Nanobody swaps against a Prochlorococcus Nif11 domain-containing protein

The starting design was a 121-residue nanobody that sat against a largely helical surface of a Nif11 domain-containing protein from Prochlorococcus. All structures and outcomes here were computed, and none rests on a binding measurement. Numbering runs sequentially along each chain, without an antibody scheme.

Target sequence: MANQLGQFIRKSKSDASLKAQLKSNCADVVAIAKAHGFVITEEDLNDFEESSKAFIDRTIKSIGMGDPEETMKRYQVYNLVLSAWIRQKTKPIQL

Starting nanobody: QVQLQESGGGLEQPGGSLRLSCATSGVDLDDVFIGWYRQAPGKQRELVATFLSGEPIYYADFVEGRFTISRDNAKNTVYLQMNGLRPEDTAVYYCHALEPDWDSFSLYHYWGQGTQVTVSS

Here is the predicted structure of the unmutated complex.
């Protein structure tokens, strides 16, 4: 599962259609991944989110940058999959 | 093969200006934290300014609006415009890239050789 998530993340950096889908306010990351041929679960995304937050926190501390919260906002722009997943979890799903 | 090559350092008077350049190769500037550190004699290396995804995301408090980090995408070059130079800005300035690997959660650090900036009183 981590292999497909890693491939999906790498594709999201170069595929304009995928980027646009992930930037949507109503993005459904699992459905978007499936449409692009990747099988990714909510558990994979939750594990990735937890690991990514710890990684970013260590990164910010290691290079001496100031406000971690501001860096997390910019991180969301940098990693579209993580940003879309966080946004999806914090907003009601509209049917 | 990541390479970072600094240039533009030199001797300046207080209040003067310098522009540092960091020519890059072997790295995708959209995928890294890239910027400038400095190290004065007897001091630890300290972060000056950083870019992420083509935008400045950090300036140290001591910059006080005097320095501007910028990028020329066509040239794969990052700049540090230094205005209002002070004697305490005297240091070796290093270009630095930090490449996160989202698969392994590893960090890869790359450093240039540094360029000397000297501000005489």
């Amino acid at each position: 599962m981590a292999n497909q998530l890693g491939q999906f993340i790498r594709k999201s950096k170069s595929d304009a259609s995928l980027k646009a889908q992930l930037k949507s306010n109503c993005a459904d990351v699992v459905a978007i991944a499936k449409a692009h041929g990747f099988v990714i679960t909510e558990e994979d995304l939750n594990d990735f989110e937890e690991s990514s937050k710890a990684f970013i926190d260590r990164t910010i501390k290691s290079i001496g940058m100031g406000d971690p919260e501001e860096t997390m906002k910019r991180y969301q722009v940098y990693n579209l999959v993580l940003s879309a997943w966080i946004r999806q979890k914090t907003k009601p799903i509209q049917l | 093969q990541v390479q970072l090559q600094e240039s533009g350092g030199g001797l300046e008077q207080p209040g003067g200006s310098l522009r540092l350049s960091c020519a890059t190769s072997g790295v995708d500037l959209d995928d890294v934290f890239i910027g400038w550190y400095r190290q004065a004699p007897g001091k630890q290396r300290e972060l000056v300014a950083t870019f992420l995804s083509g935008e400045p995301i950090y300036y140290a408090d001591f910059v006080e609006g005097r320095f501007t980090i910028s990028r020329d995408n066509a040239k794969n070059t990052v700049y540090l415009q230094m205005n209002g130079l002070r004697p305490e800005d005297t240091a070796v300035y290093y270009c630095h890239a930090l490449e996160p690997d989202w698969d392994s959660f590893s960090l890869y650090h790359y450093w240039g050789q540094g360029t000397q900036v000297t501000v005489s009183s």

The binder's CDR3 laid W102, F105 and L107 along a hydrophobic stretch around target F48 and F55. Binder F33, L47, I57 and Y58 gathered around target M65, while binder D31, E55 and D103 formed salt bridges with target K13, R74 and R10, respectively. Each candidate was made from the best design so far, called the incumbent, and compared with it.

The first candidate swapped P to D at position 56, a CDR2 residue with no steady target contact. Predicted affinity was about unchanged, and the starting design remained the incumbent. D56 formed a salt bridge with target R74, but binder D31 lost its bridge to target K13, so gain and loss may have cancelled.

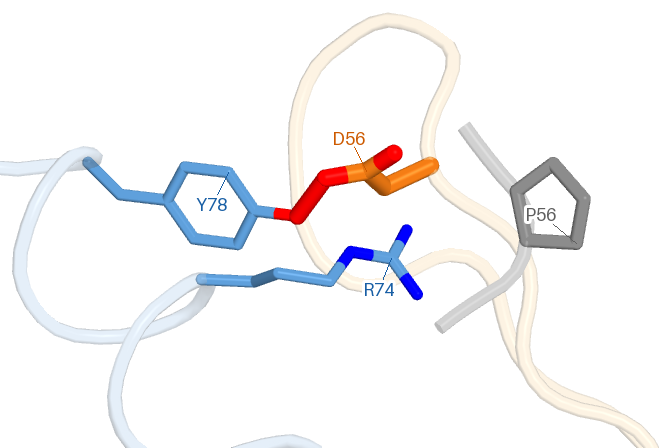
P to D at position 56 near target R74 and Y78, with the old side chain gray, the new one orange and target residues blue. In every panel, a dashed line is a polar contact in that particular model; the text goes by what most predictions agree on, which may be fewer bonds.

The next swap was F to T at position 33 in CDR1, where the ring had rested against target T59, I63 and M65. The modelled complex appeared less stable than the incumbent's, and the swap was dropped. The candidate could not be placed reliably on the target. Small, polar threonine probably could not replace the ring's hydrophobic surface.

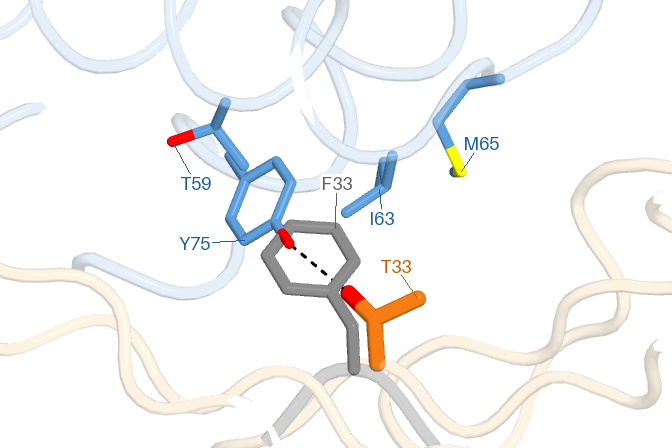
F to T at position 33, with target T59, I63, M65 and Y75.

Another candidate swapped Y to W at position 58, a CDR2 residue touching target M65. Predicted binding held about steady, and the incumbent stayed. Tryptophan reached target G66 as well as M65, but extra ring surface along this loop apparently added little.

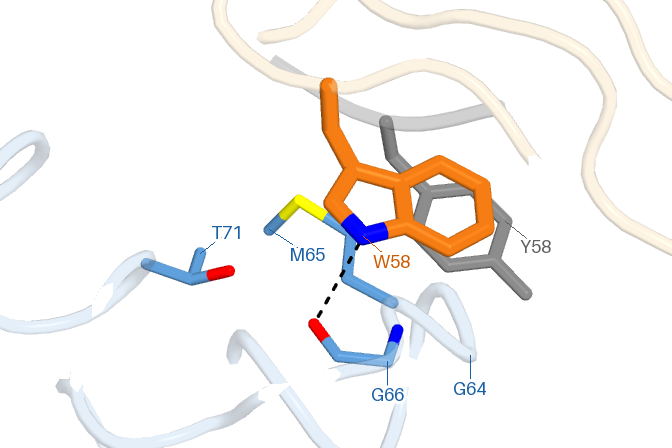
Y to W at position 58, with target G64, M65, G66 and T71.

Three CDR3 swaps came together: E to L at position 99, P to N at position 100 and L to E at position 107. E99 had lacked a steady contact, P100 had touched target F55, and L107 had touched F55 and T59. The binder was predicted to attach more firmly, and this candidate became the incumbent.

L99 only grazed target F55, while N100 and E107 both lay against it, and E107 formed a salt bridge with target R58. The pose also shifted: binder F33 moved from target M65 toward F55, and framework Y37 lost its hydrogen bond to the backbone of target I63. The new charge pair plausibly helped, but no swap was tested alone.

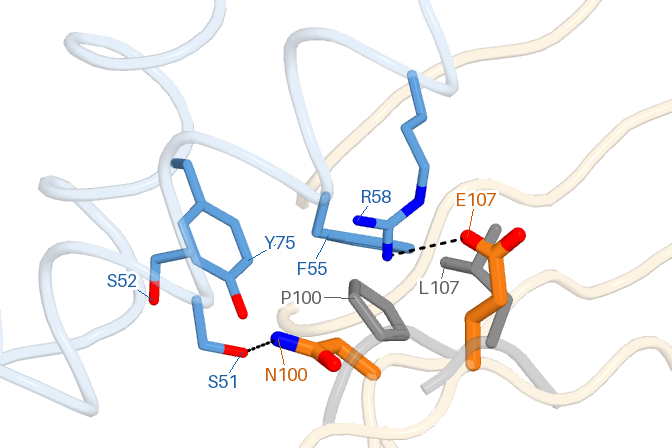
L to E at position 107 and P to N at position 100, with target S51, F55 and R58 and the old binder laid onto the new pose.

Next came Y to G at position 58. In the shifted pose, the tyrosine had touched target I60, I63, M65 and G66 and hydrogen-bonded to T71. The model suggested higher affinity, and the swap was carried forward. Glycine only brushed target M65, but binder D28 gained a salt bridge with target K13, and binder P56 a backbone hydrogen bond with target R74. Removing the ring may have let the binder settle better. As with tryptophan earlier, more contact here had not meant a better design.

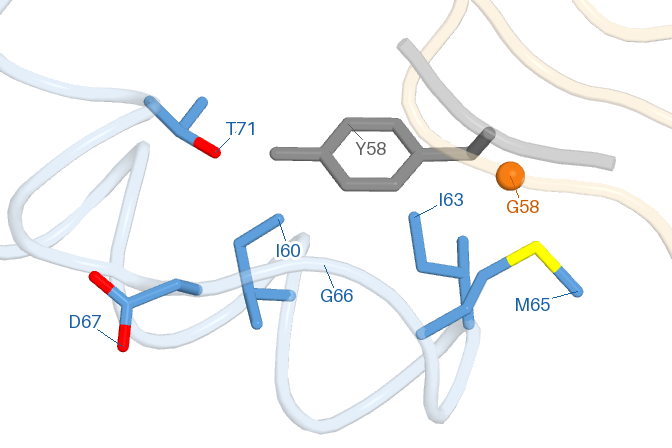
Y to G at position 58, with target I60, I63, M65, G66 and T71.

The following candidate swapped L to F at position 52 in CDR2, where leucine had touched target Y75. Predicted affinity rose, giving a new incumbent. F52 reached target I56 and T71 as well as Y75, and binder D31 gained a hydrogen bond to Y75. The larger ring probably filled the space between these target helices better.

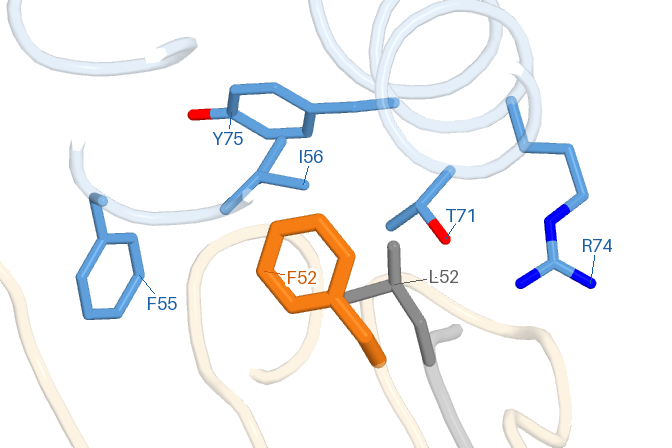
L to F at position 52, with target I56, T71 and Y75.

One candidate combined S to L at position 53, I to V at position 57 and W to M at position 102. S53 had touched target Y78, I57 had touched M65, and W102 had lain against G6, I9 and F48. The modelled complex appeared far less stable, and the incumbent stayed.

L53 spread across target R74, Y75 and Y78, and V57 still met M65. M102 kept target F48 and gained a backbone hydrogen bond with N3, but no longer reached G6 or I9. Losing the broad tryptophan ring was a plausible cause, though crowding at position 53 could also have contributed.

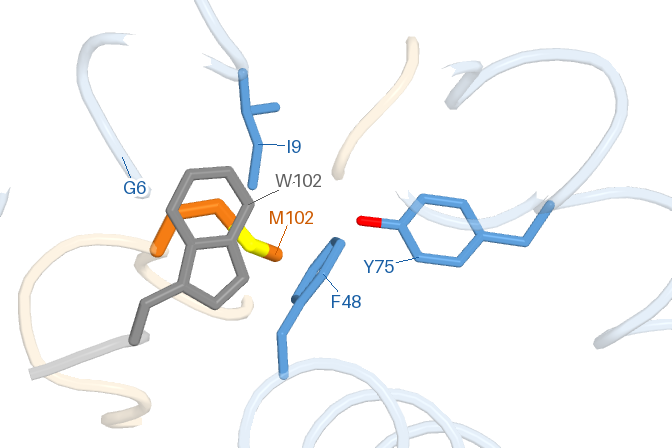
W to M at position 102, with target G6, I9, F48 and Y75.

A single swap followed, S to D at position 53, where serine sat against target Y78. Predicted binding was far lower, and the swap was rejected. Aspartate still touched Y78, and binder D30 moved from that residue to target K13. The contacts explained little of so large a drop, but a carboxylate may have been costly to shield from water beside the ring, with no salt bridge in return.

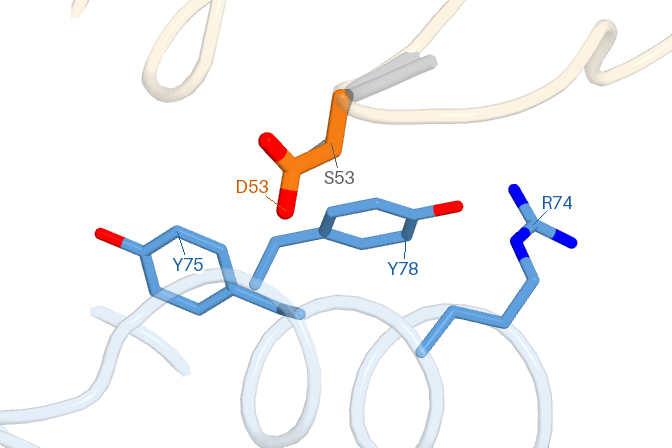
S to D at position 53, with target R74, Y75 and Y78.

The next candidate swapped F to V at position 52, whose ring had touched target I56, T71 and Y75. The binder was expected to attach far less firmly, so F52 stayed. Valine only grazed target T71, and binder D31 lost its hydrogen bond to target Y75. Together with the leucine result, this suggested a space that needed a large hydrophobic side chain.

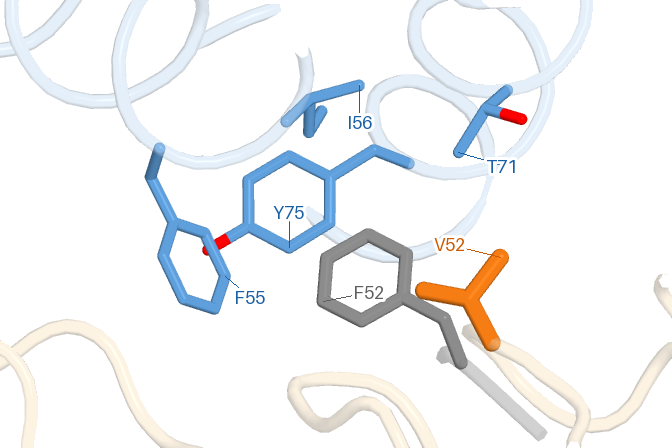
F to V at position 52, with target I56, T71 and Y75.

Another candidate joined D to E at position 28, E to R at position 55 and L to S at position 98. D28 had formed a salt bridge with target K13, E55 had touched R74 and hydrogen-bonded to Y78, and L98 had touched F55 and T59. The model put affinity higher than before, and all three swaps were carried forward.

E28 touched target K13 without the salt bridge, R55 lay against R74, and S98 kept only F55. Binder D31, meanwhile, gained a hydrogen bond to target N79 and further contact with Y75. The swapped residues' own contacts did not explain the gain, which may have come from better seating of CDR1.

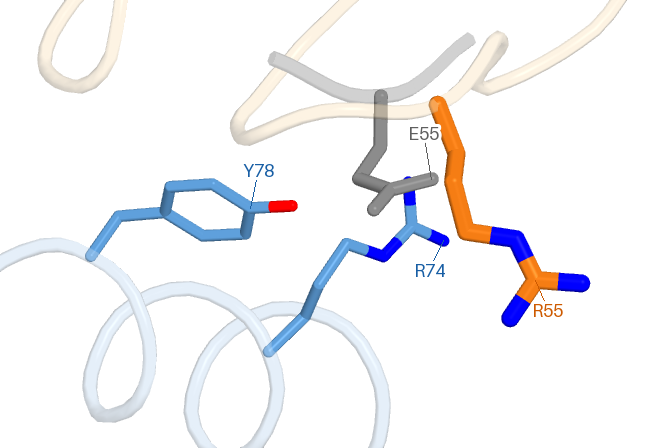
E to R at position 55, with target R74 and Y78.

Then came N to Y at position 100, where asparagine had hydrogen-bonded to target S51 and touched F55. Predicted affinity fell sharply, and the incumbent stayed. Tyrosine touched both residues but lost the hydrogen bond, and binder D31 lost its bonds to target Y75 and N79. The ring was probably too bulky for a spot that had accommodated proline and asparagine.

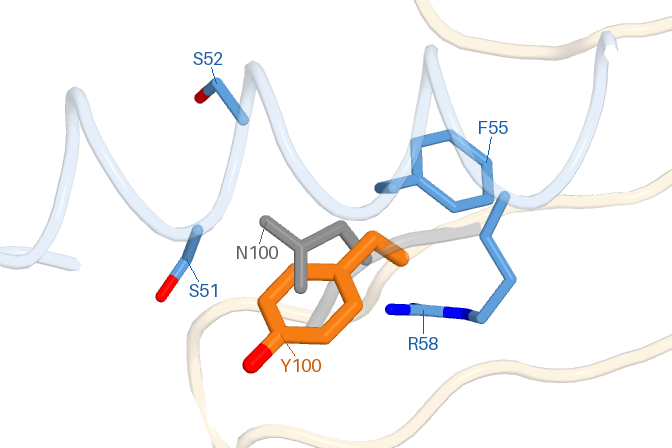
N to Y at position 100, with target S51, S52 and F55.

The next candidate carried D to M at position 30, D to F at position 31 and S to V at position 53. D30 had touched target Y78, and S53 both R74 and Y78. D31 had paired with target K13 and hydrogen-bonded to Y75 and N79. The modelled complex appeared less stable, and the swaps were dropped.

M30 kept target Y78, F31 touched K13, Y75, Y78 and N79, and V53 added Y75. The extra hydrophobic contact probably failed to repay the loss of the polar bonds at position 31, although the three effects could not be separated.

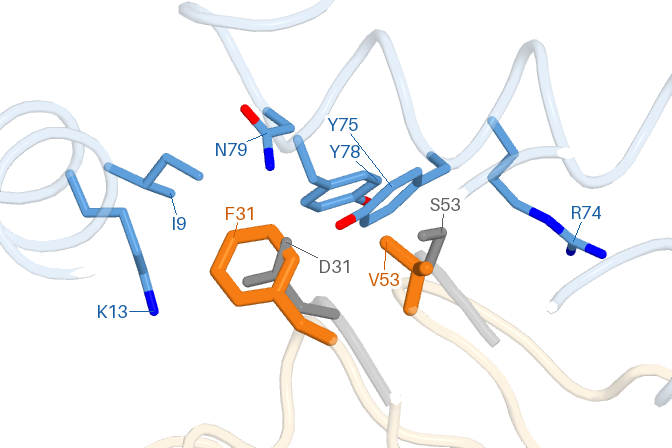
D to F at position 31 and S to V at position 53, with target K13, R74, Y75, Y78 and N79.

Another swap was F to Y at position 33, where the ring now lay against target F55, I56, T59 and I60. Predicted binding was lower, so F33 stayed. Tyrosine kept F55 and T59 but lost both isoleucines. Its hydroxyl was probably a poor fit for this mostly nonpolar patch.

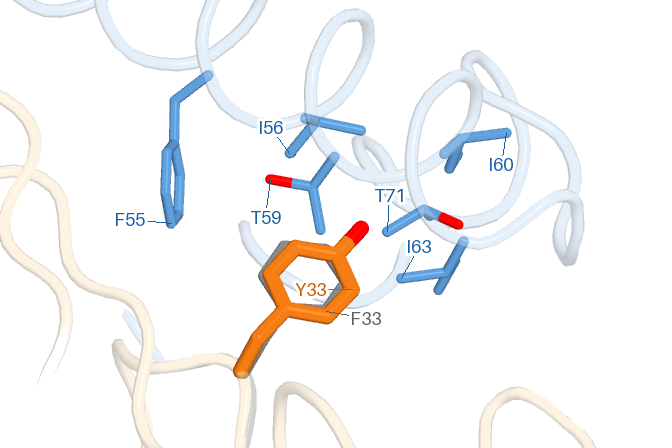
F to Y at position 33, with target F55, I56, T59 and I60.

The following candidate swapped I to T at position 57, which had touched target M65. The binder was predicted to attach about as firmly, and the incumbent was kept. Threonine maintained the contact, suggesting that this spot tolerated a smaller, more polar side chain.

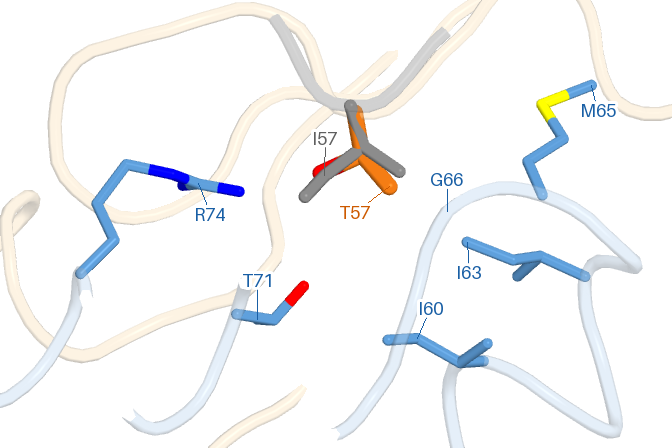
I to T at position 57, with target I63, M65 and T71.

Next was P to R at position 56, where proline had only brushed target R74. The model suggested much lower affinity, and the swap was rejected. No dependable binding pose emerged. Another positive charge near target R74 and binder R55 may have been repulsive. Aspartate had been tolerated in the starting design, which pointed more toward charge or size than toward the loss of proline.

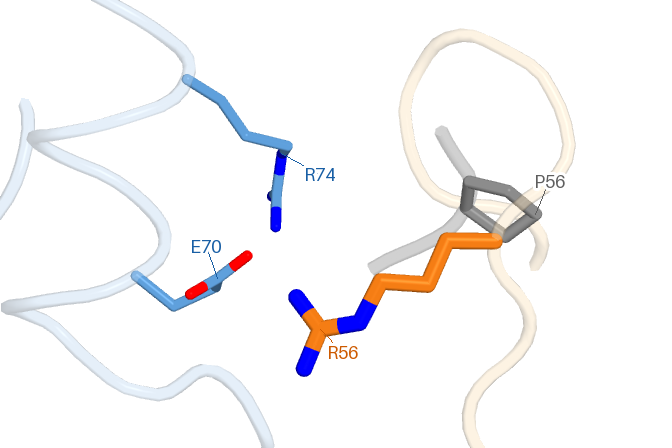
P to R at position 56, with target E70 and R74.

A further candidate swapped D to V at position 31, where aspartate had bonded with target K13, Y75 and N79. Predicted affinity fell, and D31 stayed. Valine touched target Y75 and Y78 but could make neither the salt bridge nor the side-chain hydrogen bonds. This single swap supported the inference that the site favored polar pairing.

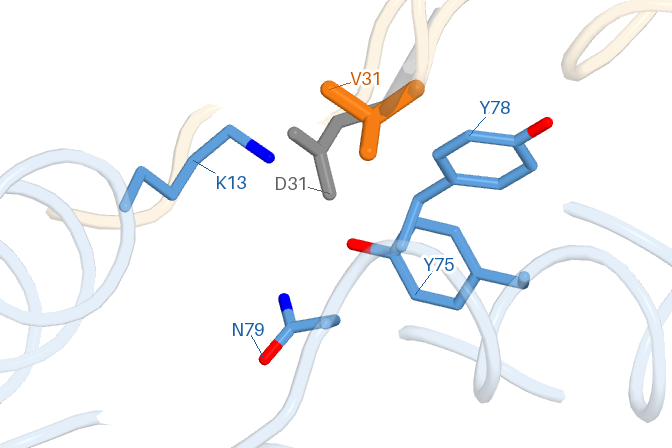
D to V at position 31, with target K13, Y75, Y78 and N79.

Another combination was F to W at position 33, S to R at position 53 and E to T at position 107. F33 had covered target F55, I56, T59 and I60, S53 had touched R74 and Y78, and E107 had touched F55 and paired with R58. The modelled complex appeared far less stable, and the incumbent stayed.

W33 traded target I56 and I60 for I63 and T71, R53 kept serine's partners, and T107 made a hydrogen bond to R58 in place of the salt bridge. An oversized ring, a positive charge beside target R74 and the lost charge pair could each have contributed.

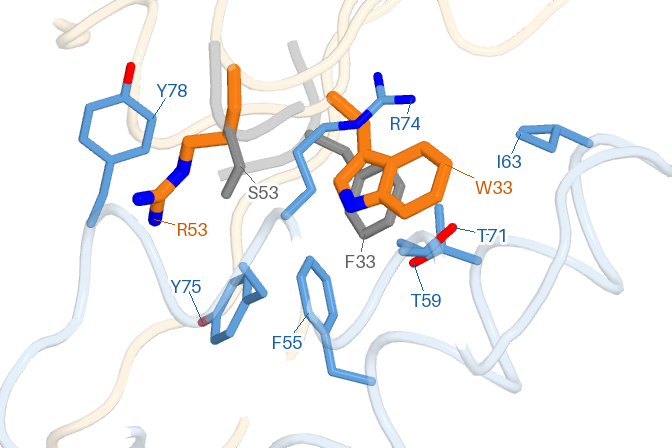
F to W at position 33 and S to R at position 53, with target F55, T59, I63, T71, R74 and Y78.

One candidate combined F to Y at position 33, T to K at position 50 and G to D at position 58. F33 had occupied the patch around target I56 and I60, T50 had touched I63, and G58 had grazed M65. Predicted binding was far lower, and the swaps were dropped. The model found no trustworthy placement. Y33 alone had caused a smaller loss, so one or both new charges near hydrophobic target I63 and M65 probably added to it.

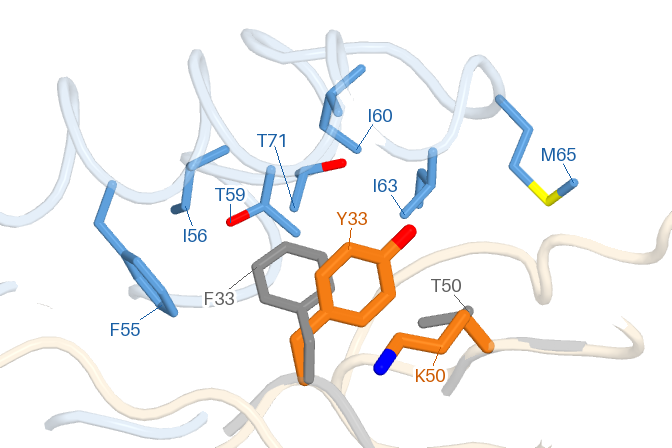
F to Y at position 33 and T to K at position 50, laid onto the earlier pose, with target I56, I60, I63 and M65.

A further candidate carried N to P at position 100, F to L at position 105 and E to Y at position 107. N100 had hydrogen-bonded to target S51, F105 had touched L5, D47, F48 and S51, and E107 had paired with R58. The binder was expected to attach far less firmly, and the incumbent stayed.

P100 only brushed target Y75, L105 kept just D47 and F48, and Y107 touched F55 without a salt bridge. CDR3 had given up both polar bonds and hydrophobic coverage, and any of these losses may have mattered.

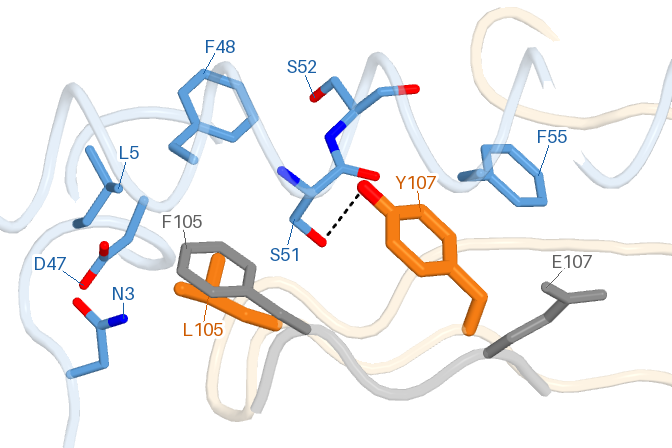
F to L at position 105 and E to Y at position 107, with target L5, D47, F48, S51 and F55.

The best design overall was that incumbent, carrying E28, F52, R55, G58, S98, L99, N100 and E107. It was predicted to bind far better than the starting design, with a confidently modelled interface.

Final nanobody: QVQLQESGGGLEQPGGSLRLSCATSGVELDDVFIGWYRQAPGKQRELVATFFSGRPIGYADFVEGRFTISRDNAKNTVYLQMNGLRPEDTAVYYCHASLNDWDSFSEYHYWGQGTQVTVSS

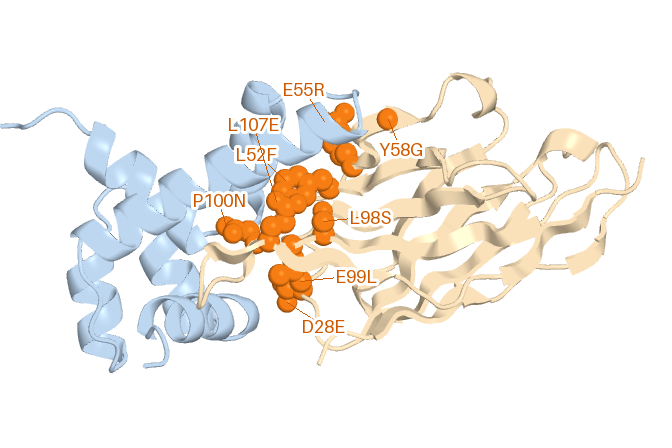
The final complex, with the target pale blue, the binder pale orange and side chains that differ from the start as orange spheres.

For this target, the predictions favor a well-fitted aromatic core with specific polar bonds around it. Single swaps support phenylalanine at binder position 33, against target F55, I56, T59 and I60, and at position 52, against I56, T71 and Y75. They also support binder D31 for target K13, Y75 and N79, binder N100 for target S51, a small neutral serine at position 53 and glycine at position 58. Binder W102 and F105 around target F48, and E107 opposite target R58, look worth keeping, though they were changed only in combinations. Binder D103 paired with target R10 but was never varied.

The predictions disfavor smaller or hydroxyl-bearing side chains in the phenylalanine sites, hydrophobic replacements at position 31, a bulky ring at position 100, aspartate at position 53 and arginine at position 56. New charges near target I63 and M65 also look risky, while position 57 appears to tolerate threonine.